# Designing a minibinder against 17772_t:CDS:1

The target is 17772_t:CDS:1 from Glomeromycetes, possibly a single domain of that protein.

Target sequence: MSRKERLLAFIYEVLTEVMKINSNSSEVILQDQPSMILQKLSQKVDKADSYAIYCYYEFGLAVINHLNELIEQGQKRTQNKLNTEVQRYLPTGTSLAVTKDKIKKARKMVDIFSPIGPFRIHYVHSFSVDQLSYFKKDDINFIKQNYQTLRRYEYAKHLESVESTSSRGI

Starting binder: MKTLLEIYEEDGGDLDEDQFEFVIFLEDIIKTGNSNPFIIRILKREARRLFGKDAEFFIKIIEKMAKQ

Structure prediction before any mutation:
């Protein structure tokens, strides 16, 4: 899958409300079939990836907030202090290089989702933290621009609907 | 049944663009029932940021959803 195709797939997945279809799921009578077990396990794997995105996002917010606190305190070498402090909280033996990489990924999740609403992480099911970490600044800007266009359209539609209902006099 | 959007606007609340998006999104999460501790934290934070004094109305709904 090309980089552009992946970017467009992400936009479709998180910026369009394709899941407005009410579940027509009938009662599940087919419990414990082999295909249902694999399907349930696959769904759990997808949820685990989504939970990792939430965790990295929250970690990124905490990292940014703590860095700002260090700066406000007049601390020197604030990035280095942050990196070593985070390293202490990670499993014993975690290298500084791995620590810096986790921080970079966490900040990337904030860069992607804060402009489009962090609750849109809820809709991610085809992307991992690692895949999202490859998005560049231009990719993130493109996502933001599509988001702003979509939200303006949806809000204008809502306002038109409200106005039409209240102004339906003769 | 009335949506959260209908309930809030009937109570005289006007929604700006950010608030509208939040209400639509919360309604969707309630309908799907797919929530986790991290989305609950995010939703509460956004409710407080976007609605100020009115945030408690949404916080109670979010907490009820989290207990399911």
């Amino acid at each position: 899958m090309s980089r552009k195709e992946r970017l467009l797939a992400f936009i479709y997945e998180v910026l369009t409300e394709v899941m407005k279809i009410n579940s027509n799921s009938s009662e599940v009578i087919l419990q414990d079939q082999p295909s249902m077990i694999l399907q349930k396990l696959s769904q759990k794997v997808d949820k685990a990836d989504s939970y990792a995105i939430y965790c990295y996002y929250e970690f990124g917010l905490a990292v940014i907030n703590h860095l700002n606190e260090l700066i406000e305190q007049g601390q020197k070498r604030t990035q280095n202090k942050l990196n070593t402090e985070v390293q202490r909280y990670l499993p014993t033996g975690t290298s500084l290089a791995v620590t810096k990489d986790k921080i970079k990924k966490a900040r990337k999740m904030v860069d992607i989702f804060s402009p489009i609403g962090p609750f849109r992480i809820h809709y991610v099911h085809s992307f991992s933290v690692d895949q999202l970490s490859y998005f560049k600044k231009d990719d993130i800007n493109f996502i933001k621009q599509n988001y702003q266009t979509l939200r303006r359209y949806e809000y204008a539609k809502h306002l038109e609907s409200v106005e039409s209902t209240s102004s339906r006099g003769i | 049944m009335k949506t959260l959007l209908e309930i809030y606007e009937e109570d005289g609340g006007d929604l700006d663009e950010d608030q509208f998006e939040f209400v639509i999104f919360l309604e969707d999460i309630i309908k799907t029932g797919n929530s986790n501790p991290f989305i609950i934290r995010i939703l509460k934070r956004e409710a407080r940021r976007l609605f100020g004094k009115d945030a408690e109305f949404f916080i109670k709904i979010i907490e009820k959803m989290a207990k399911q």

Every structure here is a model, and every effect on binding comes from calculation rather than experiment.

1. The first mutant changes the binder's E17→D and N36→K. The predicted effect is negative, and the starting design remains the template. E17 lies against the target's R151 and Y155, forming a salt bridge with the arginine, while loop residue N36 rests on target Y51 and Y54. Aspartate keeps the charge with less reach, but the mutant cannot be placed reliably, so its contacts are unknown.

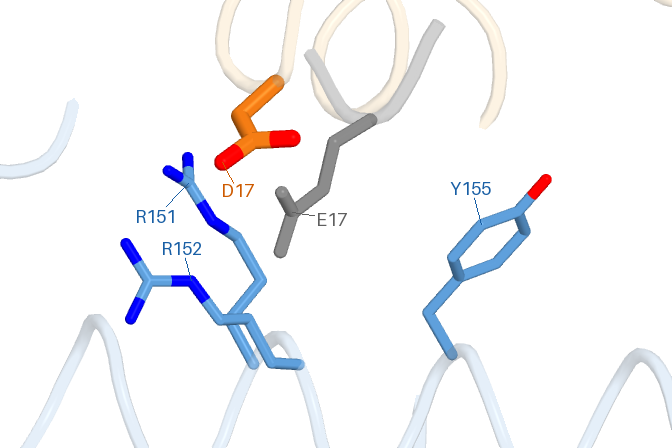
Binder E17→D near target R151, R152 and Y155, with the old side chain gray, the new one orange and target residues blue. The close-ups each come from a single predicted structure, whose polar contacts are dashed; the text follows the consensus of the predictions, so the two can differ.

2. With L5→M and E46→S, predicted affinity is essentially unchanged, and the template stays. Methionine meets target H158 as leucine does, and serine still touches target F119. Position 46 seems not to need its charge.

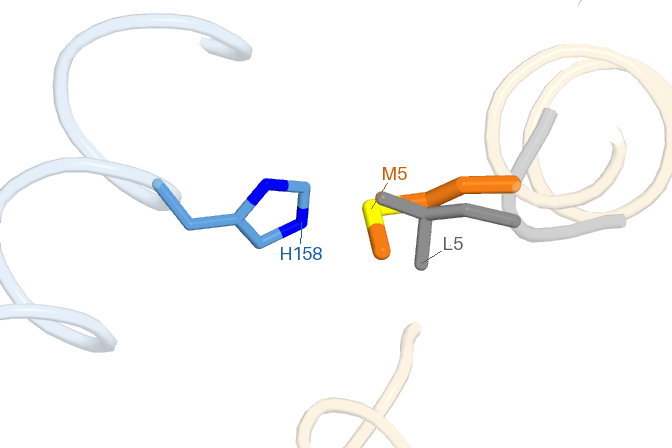
Binder L5→M beside target H158.

3. Combining E17→D, E21→L and I39→G is computed to be very unfavorable. In the template, E21 forms salt bridges with target R120 and R151 and a hydrogen bond with Y147, none of which a leucine side chain can make. Glycine removes the side chain that covers target Y54 and F119. Without a dependable model of the complex, the blame cannot be divided.

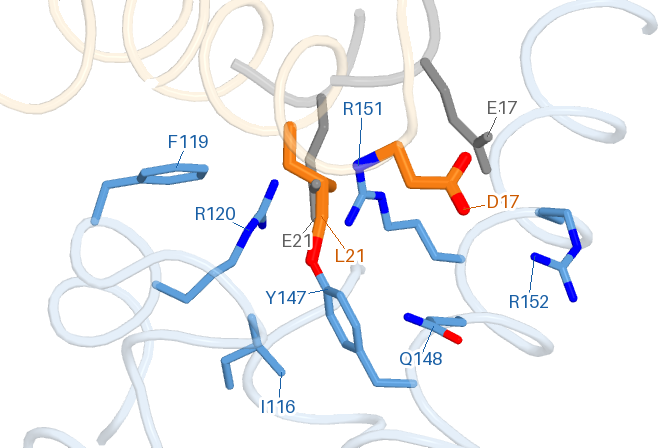
Binder E21→L and E17→D among target I116, F119, R120, Y147, Q148, R151 and R152.

4. For D18→W with E46→V, predicted affinity decreases sharply, and again the binding mode is uncertain. Tryptophan cannot replace D18's salt bridge to target R151. Since position 46 tolerates serine, I suspect the bulky, uncharged residue at 18, though valine may contribute.

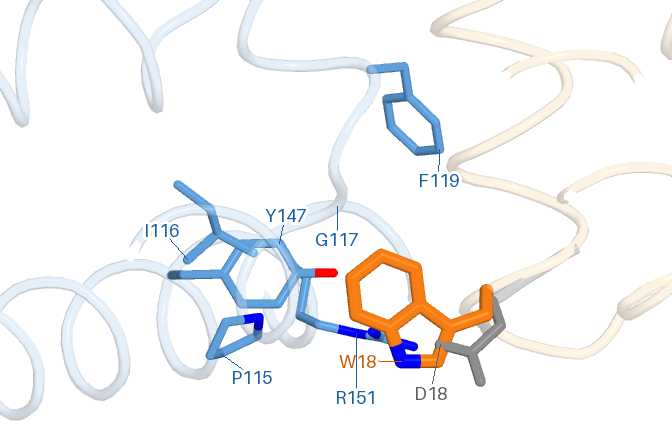
Binder D18→W, laid onto the template's pose, with target P115, I116, G117, F119, Y147 and R151.

5. Next come F25→W, F38→N and E46→D, whose predicted effect is negative. W25 keeps target F119 but trades R120 and Y123 for I116, G117 and Y147. N38 leaves target Y54 and C55 for E58, which loses its salt bridge to binder R45, and D46 only grazes target F119. Giving up the ring against Y54 is one plausible cost among several.

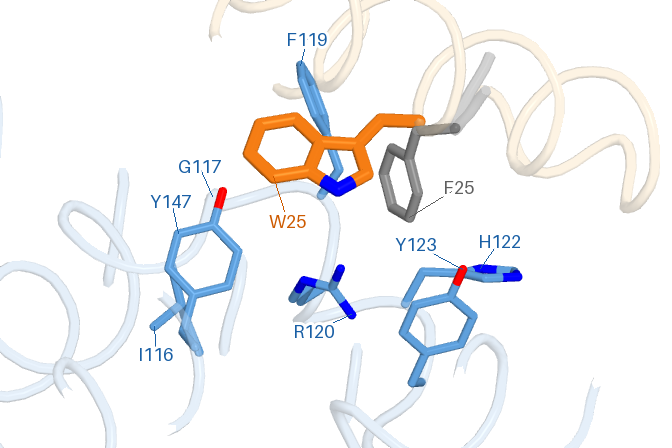
Binder F25→W with target I116, G117, F119, R120, H122, Y123 and Y147.

6. Pairing E17→D with I29→V lowers predicted affinity steeply. Both side chains lose a carbon, one facing target R151 and Y155, the other target H122. This complex too is unresolved, and aspartate at 17 is becoming a common factor.

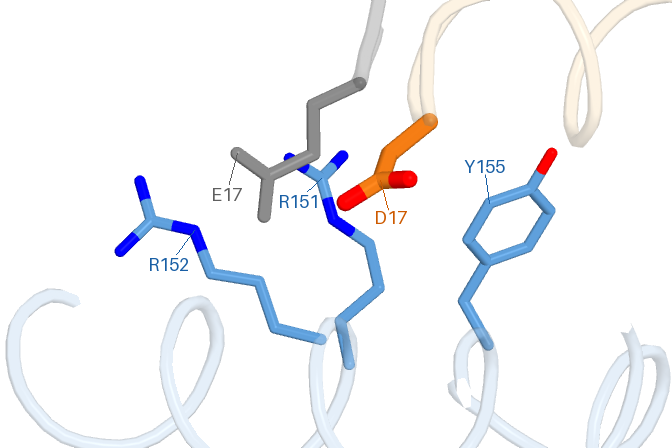
Binder E17→D alongside target R151, R152 and Y155.

7. The changes N36→I, F38→M and L43→M are computed to be about neutral, so they are not kept. I36 retains target Y54 but releases Y51, while M38 reaches Y51, Y54 and E58. M43 settles against target F119, which leucine only brushes. Hydrophobic coverage seems to be redistributed with no net benefit.

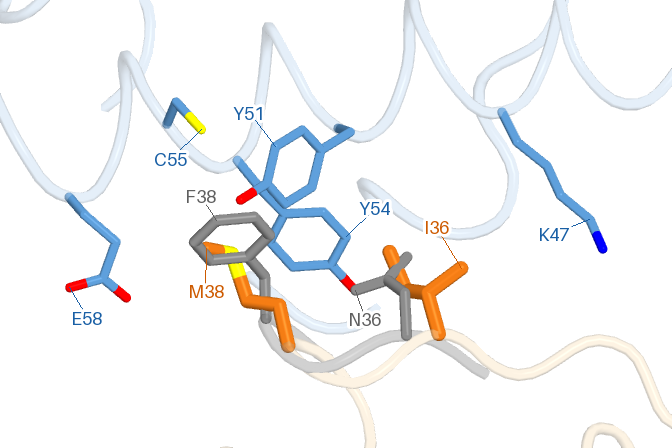
Binder F38→M and N36→I with target K47, Y51, Y54, C55 and E58.

8. With F22→L and F38→W, predicted affinity increases, and this mutant becomes the template. Where F38 meets target Y54 and C55, the larger indole spans S50, Y51, Y54 and I121. L22 makes fuller contact with target F119, and binder N36 and I39 both engage target H122, although binder E21 loses its salt bridge to R151. Broader coverage by tryptophan is an attractive explanation, but the two changes are not separated.

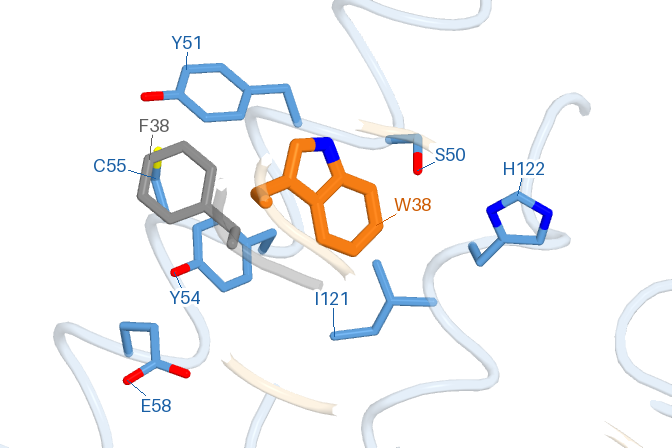
Binder F38→W with target S50, Y51, Y54, C55, E58, I121 and H122.

9. On this template, E17→D with E46→D has a strongly negative predicted effect. The glutamates being shortened contact target R151 and Y155, and target P118, respectively. As with every D17 mutant so far, no trustworthy pose emerges. That suggests position 17 needs glutamate's length as well as its charge, although the change is never tested alone.

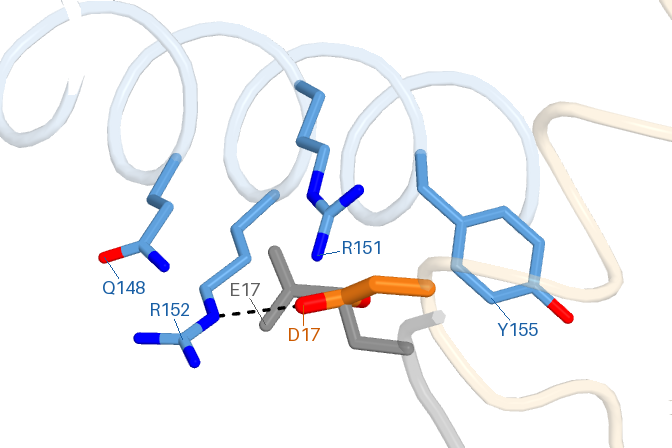
Binder E17→D near target Q148, R151, R152 and Y155.

10. Introducing D18→Q and F20→M is computed to be unfavorable. Q18 gives up the salt bridge to target R151 and finds no stable partner. M20 just skims R151, abandoning the target E154, Y155 and H158 surface that the phenyl ring covers. Binder L5 and E9 also lose H158, and the L15 backbone loses its hydrogen bond to Y155. Binder E21 regains its R151 salt bridge, apparently too little to compensate.

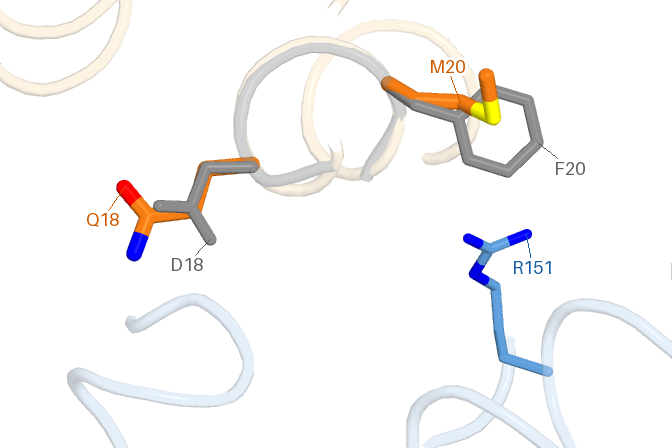
Binder F20→M and D18→Q with target R151, the old binder laid onto the new pose.

11. Predicted affinity hardly moves with I24→Y and I39→N, and the template is retained. Y24 reaches target V18, whereas isoleucine only brushes T16. N39 loses target H122 but stays against F119 and hydrogen-bonds to its backbone. A polar residue thus seems acceptable at 39 when it has a partner.

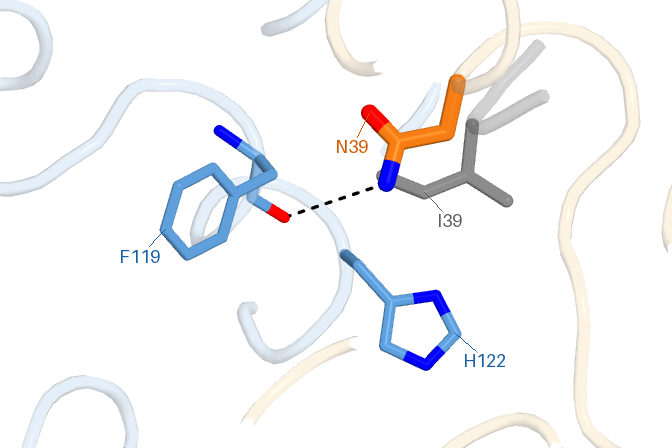
Binder I39→N beside target F119 and H122.

12. The mutant carrying L5→N and W38→I shows a large decrease in predicted affinity. N5 nearly lets go of target H158, and I38 contacts target Y51, Y54 and C55 but not S50 or I121. The binder shifts, losing the hydrogen bonds from its N34 backbone and N36 to target H122. A short, branched side chain probably fills the tryptophan's site poorly, though N5 may share the cost.

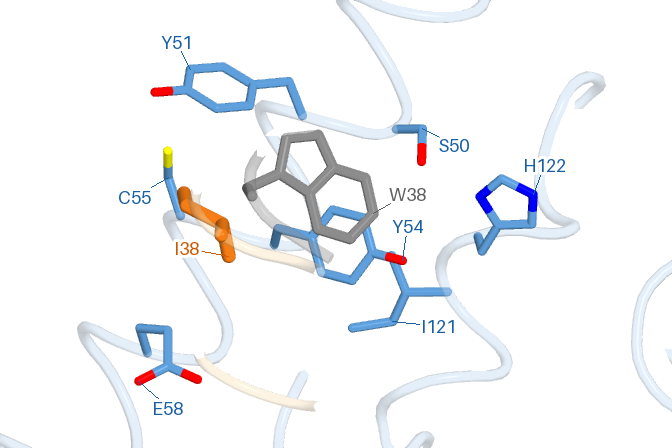
Binder W38→I with target S50, Y51, Y54, C55, E58, I121 and H122.

13. Together, F20→Y and N36→K have no appreciable predicted effect, and neither is carried forward. Y20 holds target Y155 and H158 but not E154. K36 exchanges the hydrogen bond to target H122 for contact with K47. Lysine is tolerated here, which points further toward D17 as the problem in the first mutant.

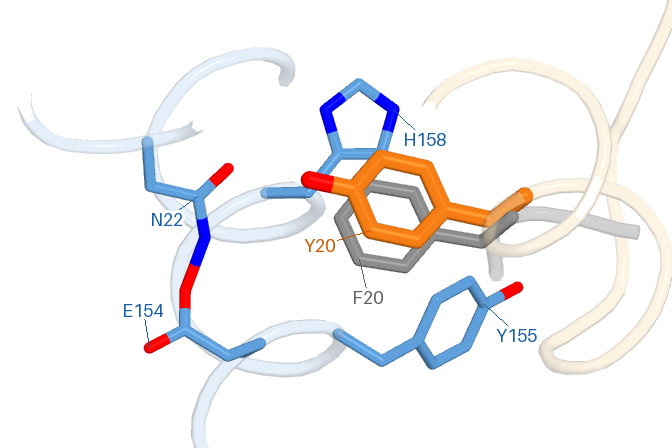
Binder F20→Y with target N22, E154, Y155 and H158.

14. The set D16→T, L22→F and F25→V is computed to be favorable and gives a new template. Position 16 remains marginal to target Y155, and the restored F22 only grazes target F119. V25 keeps F119 but drops H122 and Y123. Meanwhile, binder E21 recovers its salt bridge to target R151 and lies against F119 and Y147. The changed residues themselves gain no contacts, so the benefit may be indirect, perhaps with valine letting helix 2 seat better.

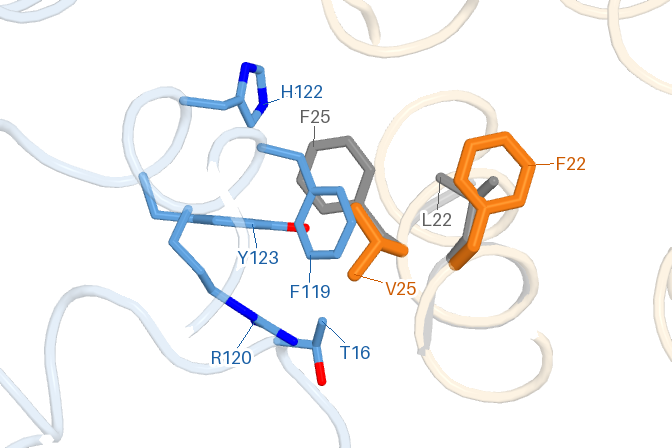
Binder F25→V and L22→F with target T16, F119, R120, H122 and Y123.

15. After V25→M and S35→M, predicted affinity decreases, and the template stands. M25 extends beyond target F119 to the target's E17 and Y123. M35 finds no lasting contact, where serine lightly touches target K47 and H122, and binder E46 loses target P118. The extra contacts at 25 bring no net gain, consistent with a preference for a small residue there, though M35 could also be responsible.

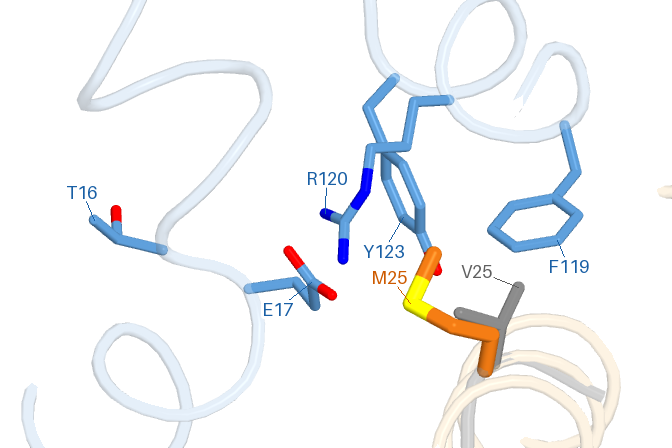
Binder V25→M with target T16, E17, F119, R120 and Y123.

16. For F20→Y with E21→D, the predicted effect is positive, and both changes are kept. Y20 covers target E154, Y155 and H158, as phenylalanine does. D21 preserves the salt bridge to target R120 and the hydrogen bond to Y147, but loses the R151 salt bridge and sits near the like-charged target E17. Target F119 loses contact with position 21 and gains it with binder F22. These contacts do not readily explain the gain, and neither change is isolated.

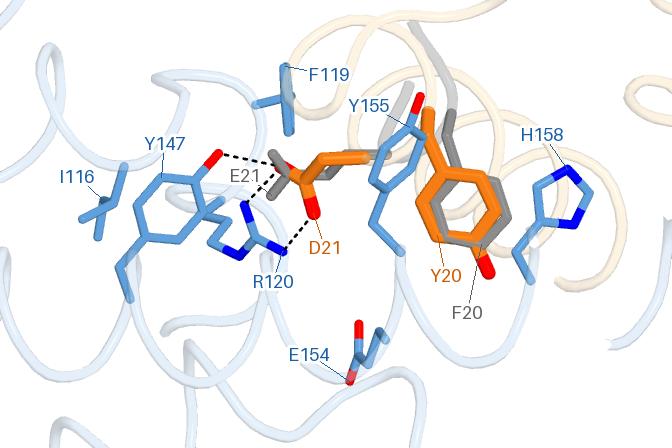
Binder E21→D and F20→Y with target I116, F119, R120, Y147, E154, Y155 and H158.

This last mutant is the best design overall, with a confidently modelled interface and much higher predicted affinity than the start. It carries D16→T, F20→Y, E21→D, F25→V and F38→W.

Final binder: MKTLLEIYEEDGGDLTEDQYDFVIVLEDIIKTGNSNPWIIRILKREARRLFGKDAEFFIKIIEKMAKQ

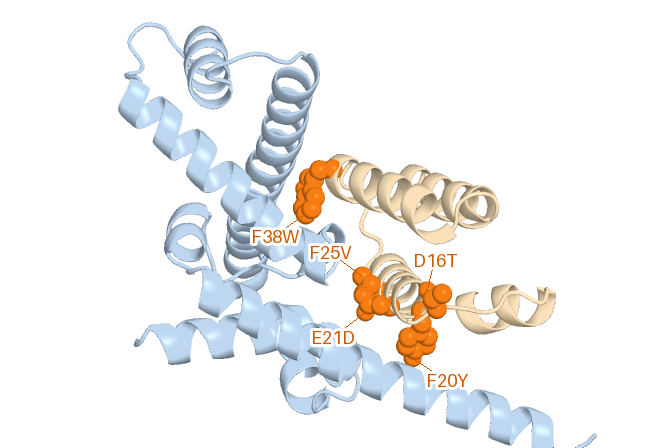
The final complex, with the target pale blue, the binder pale orange and side chains that differ from the start as orange spheres.

The predictions favor a binder that meets the target's arginines with acids and its aromatic surfaces with well-fitted side chains. On binder helix 2, that means E17 and D18 for target R151, and an acid at 21 for R120 and Y147. Position 20 suits an aromatic ring against target Y155 and H158. On helix 3, tryptophan at 38 is favored for the S50, Y51, Y54 and I121 patch.

Between these sites, target F119 is surrounded by binder F22, a compact V25, I39 and I42. Binder D28 and N34 hydrogen-bond to target Y123 and H122, and R45 pairs with target E58. Positions 36 and 39 accept some variety, and 46 tolerates serine.

Because the changes come in groups, the cautions are inferences. The predictions argue against shortening E17, removing the charge at 18, losing the ring at 20, returning to a larger residue at 25, or putting a small polar or branched side chain at 38.